# Substitutions in a minibinder against a BlaI/MecI/CopY family regulator

The target, a bacterial BlaI/MecI/CopY family transcriptional regulator: MTFRIRPGKTGVALRLHDLEAEIMDVVWSRKLRRFAVSDVLAVLEKRREVAYTTVMTTVARLHDKGLLSRERDGKRYLYSACGDREEFLQSTAREVFESLGAPAGRESLALLVETVSSADTSTLDELEQLIQLRRKELGS

The starting binder, 67 residues long: SMSLTTIKMINEILARLLKMLKKAGSAKAKINAEIVEKLMKMLVKKYKKATGGGDEEEVEKMKALIN

In silico complex, binder last:
């Protein structure tokens, strides 16, 4: 089974929000299969306070992004990861790599930098300046 | 089409991102760090293929940045 970023989803899967990444980390590390929202909640609650509705909304979002599949089980959904962690990391890396080699690769690199470094503005500023300097050198 | 200079520039930028991500420690940063590591390995392969194996010193330098 191979992960793919679905049409209509923006760019690089590196845009997982903090809770989305936590949930996928739980799903893969605990090898959860055909799980309910409550199964993930039980694990997360051991680490910190989190509301059921917040986890439910985030699991649904992961399904919409194509990282989880679901099936109806009576009045609820059961979810499964669409592939294992290594398959996700590899397919995501491949898609990003291909975007870097495309005609808009410089814009893809800048987006990657912004996406993964958004929590550290001073580091982001330095990387942005380095990218601009290197673009000028390559352009001349 | 990426030039050899472009491949090396991207590898350097990704190495700095990797250092930052490894410090962060969150589940998100950990996932992103692993993706960046895989990207850097792909860049090493591309560089090695583009040089026909004729620049092993640079290849080892690029590999060292992943750690």
């Amino acid at each position: 089974m191979t992960f793919r970023i679905r049409p209509g989803k923006t760019g690089v899967a590196l845009r997982l929000h903090d809770l989305e990444a936590e949930i996928m980390d739980v799903v893969w590390s605990r090898k959860l299969r055909r799980f309910a929202v409550s199964d993930v909640l039980a694990v997360l609650e051991k680490r910190r306070e989190v509301a059921y509705t917040t986890v439910m909304t985030t699991v649904a979002r992961l399904h919409d992004k194509g990282l989880l599949s679901r099936e109806r089980d009576g009045k609820r959904y059961l979810y499964s990861a669409c592939g294992d962690r290594e398959e996700f990391l590899q397919s995501t890396a491949r898609e990003v790599f291909e975007s870097l080699g495309a005609p808009a690769g410089r814009e893809s690199l800048a987006l990657l930098v912004e996406t993964v470094s958004s929590a550290d503005t001073s580091t982001l500023d330095e990387l942005e300046q380095l990218i601009q300097l290197r673009r000028k050198e390559l352009g001349s | 089409s990426m030039s050899l200079t472009t491949i090396k520039m991207i590898n350097e930028i990704l190495a700095r991102l990797l250092k930052m991500l490894k410090k962060a420690g969150s589940a998100k940063a950990k996932i992103n760090a692993e993706i960046v590591e895989k990207l850097m390995k792909m860049l090493v392969k591309k560089y090695k293929k583009a040089t026909g194996g004729g620049d092993e010193e640079e290849v080892e330098k690029m590999k060292a940045l992943i750690n």

Every structure and binding effect described here is a computational prediction, not a measurement.

The binder lays two helices across a mostly helical site. Helix 1 meets the target's C-terminal region, including Val113, Val116, Leu127 and Leu130. Helix 2 begins against target Ala21, then follows a hydrophobic stripe formed by target Leu89, Ala93 and Phe97, with Arg85 and Glu86 offering charges at one end. Each mutant is compared with its parent, the best design so far.

## Mutant 1

Changing leucine 17 to isoleucine makes the modelled interaction much weaker. In the parent, this helix 1 leucine rests against target Val113, Val116 and Leu127; the mutant cannot be placed reliably. Branching closer to the backbone may spoil the fit in this design, but there are no new contacts to check that against. The parent stays.

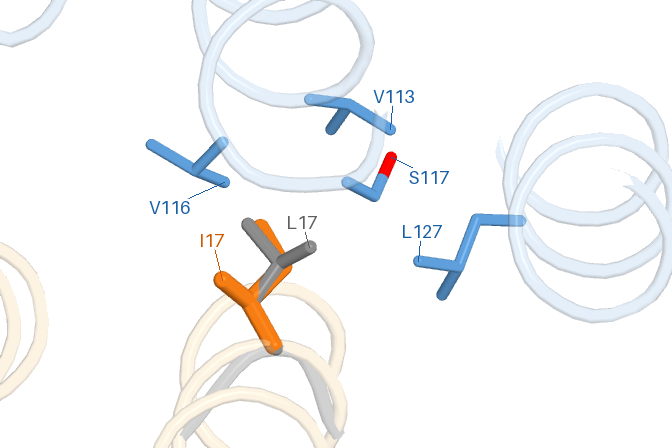
Leucine 17 to isoleucine, laid onto the parent's pose, with the old side chain gray, the new one orange and target Val113, Val116 and Leu127 blue. Here and below, any dashes link polar atoms that lie close in one sampled model; the text counts only contacts that most of the models share.

## Mutant 2

Threonine 6 to glutamate, together with asparagine 32 to threonine, is predicted to strengthen binding. Position 6 in helix 1 trades a contact with target Leu138 for packing on Leu130 and salt bridges to Arg106 and Arg134, despite the like charge of Glu137 nearby. In helix 2, position 32 shifts from target Val116 to Thr115. Charge pairing plausibly helps, though either substitution could be responsible. Both are carried forward.

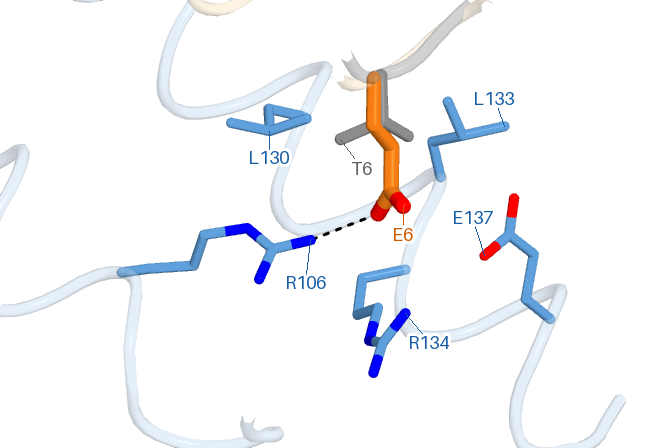
Threonine 6 to glutamate, with the old binder laid onto the new pose, near target Arg106, Arg134 and Glu137.

## Mutant 3

Threonine 5 to phenylalanine leaves predicted binding about the same. The helix 1 threonine touches target Leu133, whereas the ring lies against Arg134. One contact seems simply to replace another, and the substitution is not kept.

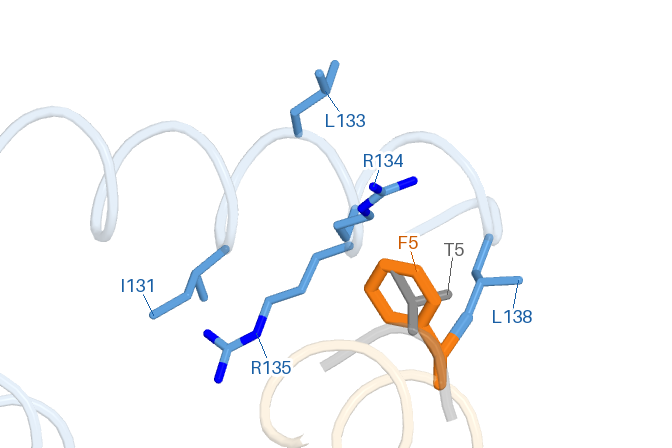
Threonine 5 to phenylalanine, beside target Leu133 and Arg134.

## Mutant 4

With glutamate 6 to tyrosine and isoleucine 31 to tyrosine, the modelled interface deteriorates sharply. No dependable pose emerges. Position 6 loses the charge that pairs with target Arg106 and Arg134, while position 31 in helix 2 must fit a large ring where isoleucine meets target Ala21. Either could be costly, and both are dropped.

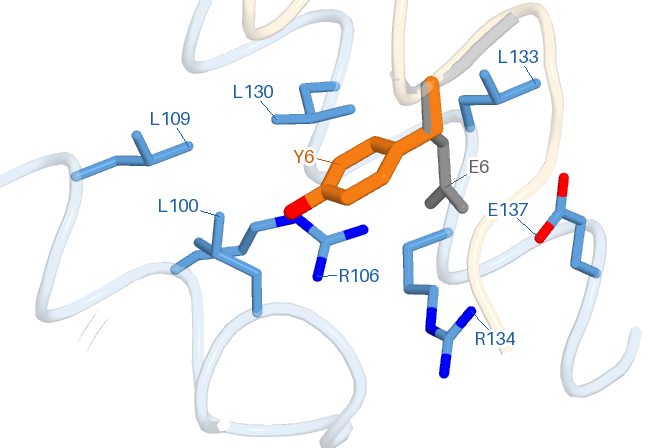
Glutamate 6 to tyrosine, laid onto the parent's pose, among target Arg106, Leu130 and Arg134.

## Mutant 5

The mutant combining methionine 9 to leucine and methionine 42 to phenylalanine is far inferior by the score. Position 9 in helix 1 keeps target Leu130 but loses Gln129. In helix 2, the phenylalanine meets the same target residues as the methionine: Ala93, Arg94 and Phe97. These small differences do not explain so large a drop, although methionine's flexibility may matter at either site. The parent stands.

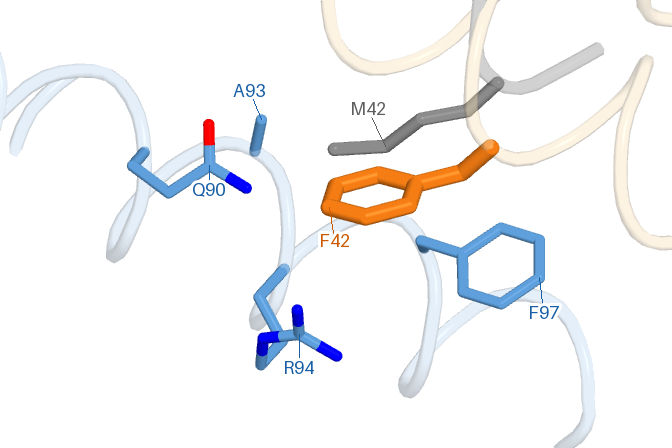
Methionine 42 to phenylalanine, with target Ala93, Arg94 and Phe97.

## Mutant 6

Serine 1 to glutamate, paired with lysine 46 to isoleucine, is predicted to weaken binding. The binder's N-terminal residue moves its backbone hydrogen bond from target Arg134 to Gly101, and binder Arg16 loses a hydrogen bond to target Ser122. Position 46 in helix 2 stays on target Phe97. The altered hydrogen bonds may contribute, but the two substitutions cannot be separated. Neither is retained.

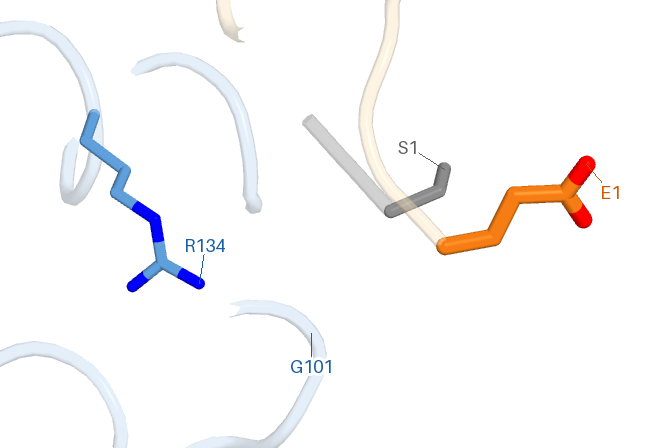
Serine 1 to glutamate, with target Gly101 and Arg134.

## Mutant 7

On changing alanine 27 to valine, the modelled interaction gets stronger. Near the start of helix 2, the alanine touches target Ala21 and Glu22; valine keeps both and also reaches Asp25. Its two extra methyl groups probably fill spare room against that target helix. Contacts along helix 1 shift too, with binder Glu6 gaining target Leu138 and binder Met9 regaining target Arg134. This mutant becomes the parent.

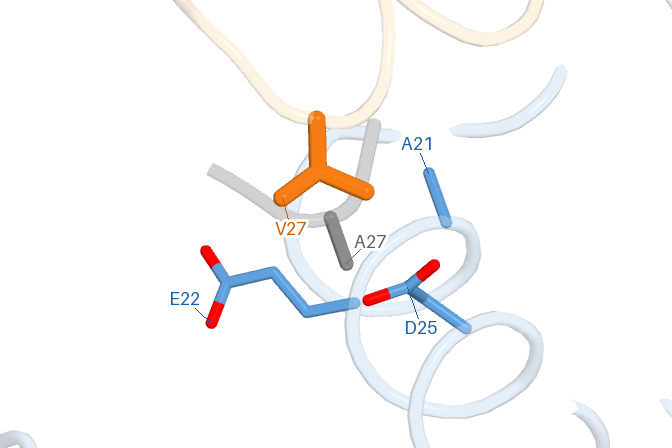
Alanine 27 to valine, against target Ala21, Glu22 and Asp25.

## Mutant 8

Glutamate 6 to glutamine gives a mutant that is inferior by the score. The glutamate rests on target Leu138, while glutamine finds no lasting partner, and binder Met9 and Ile10 lose target Arg134 and Leu100 respectively. The side chains are similar in size, so charge probably matters, even though the glutamate's earlier salt bridges are absent in this parent. Glutamate stays.

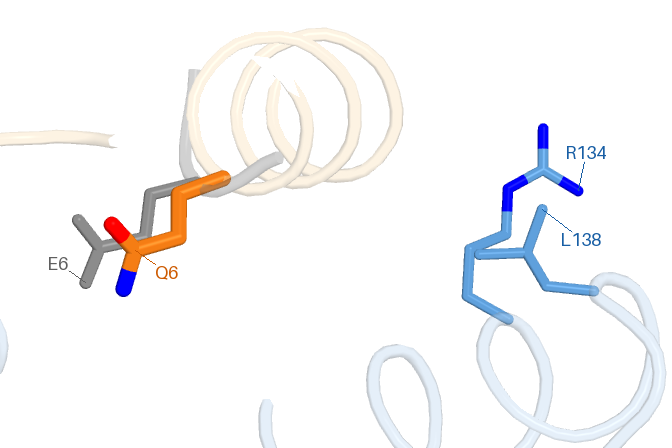
Glutamate 6 to glutamine, near target Arg134 and Leu138.

## Mutant 9

Methionine 42 to serine makes the modelled interaction weaker. Methionine spans target Ala93, Arg94 and Phe97, but serine reaches only Phe97. A short polar side chain presumably leaves this patch poorly covered, and the parent keeps its methionine.

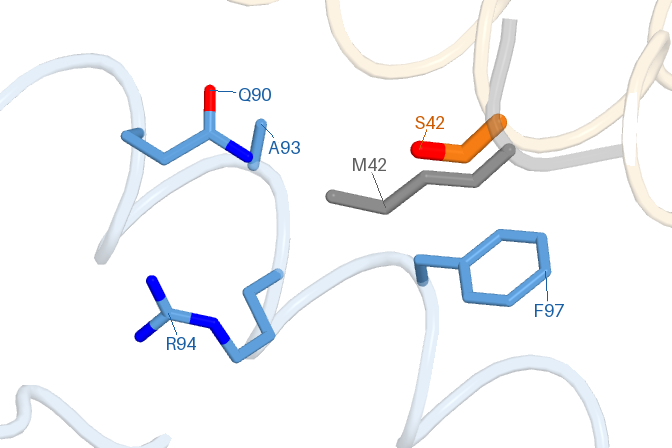
Methionine 42 to serine, facing target Ala93, Arg94 and Phe97.

## Mutant 10

With isoleucine 13 to leucine and lysine 38 to tyrosine, the modelled interface improves. Position 13 in helix 1 moves from target Leu130 to Leu127 and Ile131. Position 38 in helix 2 exchanges a salt bridge with target Glu86 for hydrogen bonds to Glu86 and Gln90, still lying against Leu89. Better hydrophobic fit, the new hydrogen bonds or both could account for the gain. The pair passes into the new parent.

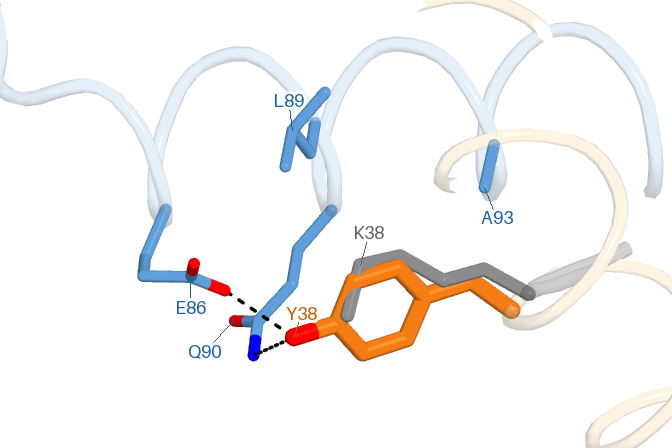
Lysine 38 to tyrosine, with target Glu86, Leu89 and Gln90.

## Mutant 11

Leucine 17 to isoleucine, now with lysine 28 to alanine, has no appreciable effect on predicted binding. Position 17 keeps target Val113 and exchanges Leu112 and Val116 for Leu127. In helix 2, position 28 loses its hydrogen bond to the backbone of target Leu16 and only grazes the surface. The contrast with mutant 1 suggests that the cost of isoleucine depends on the surrounding sequence. The parent is unchanged.

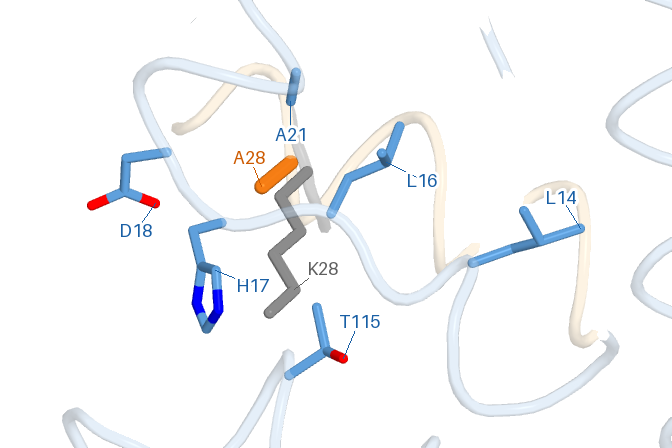
Lysine 28 to alanine, near target Leu16, Asp18 and Thr115.

## Mutant 12

Leucine 39 to aspartate plus methionine 42 to leucine is predicted to weaken binding greatly. Position 39 in helix 2 stays beside target Ala93 and Val96 but loses Phe97, while position 42 retains only Phe97. Placing a carboxylate against hydrophobic surface is probably expensive, though the reduced packing at 42 may share the blame. Both are discarded.

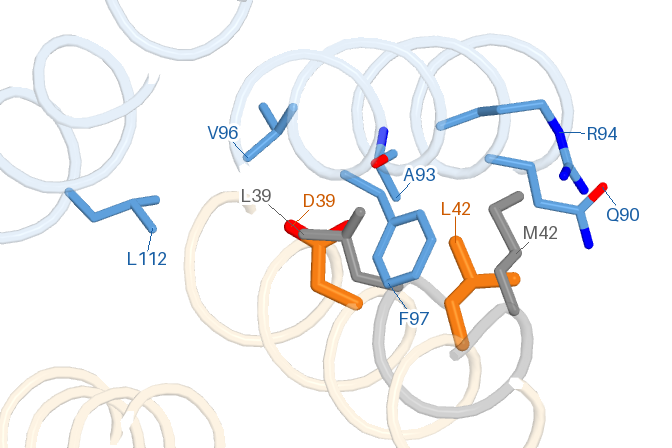
Leucine 39 to aspartate and methionine 42 to leucine, with target Ala93, Arg94, Val96 and Phe97.

## Mutant 13

Leucine 21 to phenylalanine comes out about level with the parent by the score. This helix 1 position keeps target Val116 and loses Thr115, while binder Arg16 picks up target Leu127. The larger ring appears to fit without offering an advantage, and leucine remains.

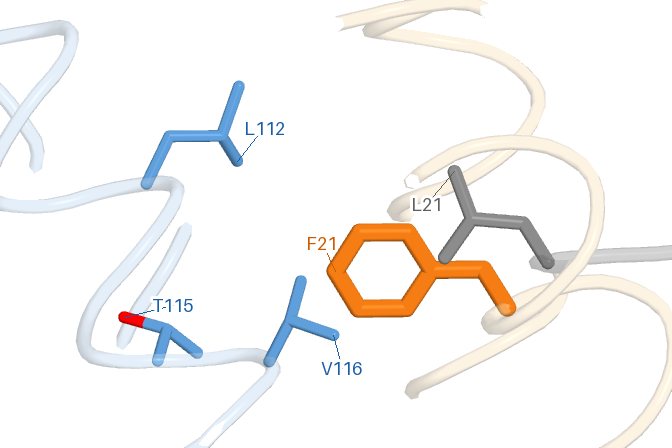
Leucine 21 to phenylalanine, beside target Leu112, Thr115 and Val116.

## Mutant 14

After changing valine 36 to alanine, the modelled interaction is about as strong as before. The helix 2 valine touches target Leu112, whereas alanine makes no persistent contact. That bit of packing apparently contributes little. The parent is retained.

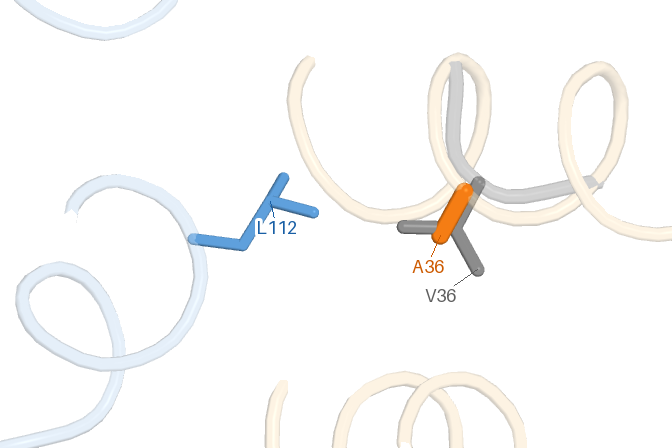
Valine 36 to alanine, next to target Leu112.

## Mutant 15

Leucine 4 to proline and alanine 24 to aspartate together make little difference to predicted binding. They sit at opposite ends of helix 1, where neither original residue steadily engages the target. Proline stays clear as well, and aspartate just brushes target Ser117. Helix ends outside the interface are often forgiving, which may apply here. Neither is carried forward.

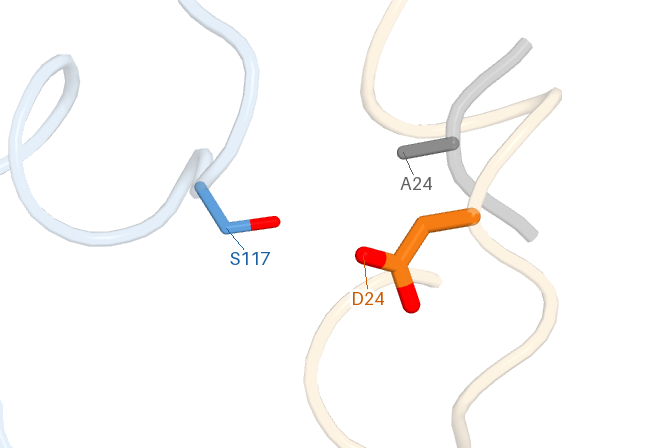
Alanine 24 to aspartate, near target Ser117.

## Mutant 16

When lysine 28 to alanine is combined with glutamate 34 to arginine, the modelled interface deteriorates. Position 28 again loses its hydrogen bond to target Leu16. Position 34 in helix 2 switches its salt bridge from target Arg85 to Glu86 and stays on Leu89. Since mutant 11 tolerates the alanine, suspicion falls on the charge reversal near target Arg85, but neither substitution is tested alone. The parent stays.

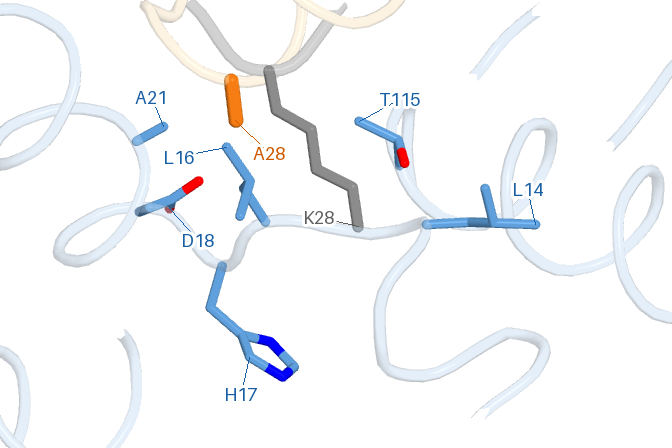
Lysine 28 to alanine, with target Leu16, Asp18, Ala21 and Thr115.

## Mutant 17

Leucine 17 to isoleucine with tyrosine 38 to lysine leaves the modelled interaction at about the same strength. Position 17 keeps target Val116 but loses Leu112 and Val113. Lysine restores the salt bridge to target Glu86 in place of tyrosine's hydrogen bonds, and still lies along Leu89 and Gln90. This hints that tyrosine is dispensable, although the accompanying substitution clouds the comparison. Neither is adopted.

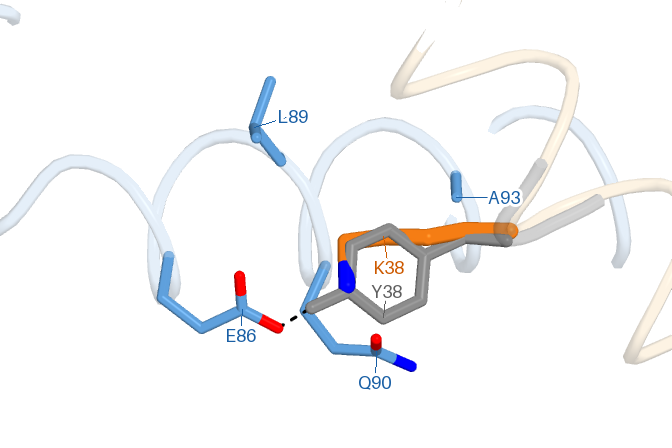
Tyrosine 38 to lysine, against target Glu86, Leu89 and Gln90.

## The final design and what the target wants

The best design overall is mutant 10: SMSLTEIKMINELLARLLKMLKKAGSVKAKITAEIVEYLMKMLVKKYKKATGGGDEEEVEKMKALIN

It carries threonine 6 to glutamate, isoleucine 13 to leucine, alanine 27 to valine, asparagine 32 to threonine and lysine 38 to tyrosine. It is far superior to the starting design by the score, and its interface is predicted with confidence.

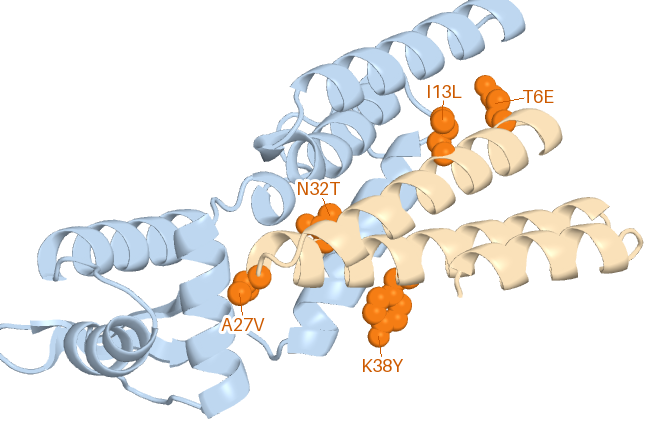
The whole final complex, with the target pale blue, the binder pale orange and the side chains that differ from the start as orange spheres.

The predictions favor a hydrophobic face on each helix. In helix 2, binder Ile35, Leu39, Met42 and Leu43 cover the target stripe from Leu89 to Phe97. Position 42 seems to want a long, flexible, nonpolar side chain: serine alone weakens predicted binding, and phenylalanine and leucine each appear in much poorer double mutants. In helix 1, binder Leu13 meets target Leu127 and Ile131, and binder Leu17 meets target Leu112, Val113 and Val116. Leucine is the safer choice at 17, since isoleucine is tolerated only in later combinations.

Around these faces, the predictions favor valine over alanine at binder position 27 and glutamate over glutamine at 6. Single substitutions support both, although the glutamate has no steady contact in the final model. More tentatively, they favor an acid at 34 facing target Arg85, and a long side chain with a polar tip, tyrosine or lysine, at 38 facing target Glu86.

Binder positions 4, 5, 21, 24 and 36 accept the substitutions tried without predicted benefit. The changes to avoid are shortening position 42 and removing the charge at 6 and, on the evidence of double mutants, putting a charge into the hydrophobic face at 39, a bulky ring at 31 or a positive charge at 34.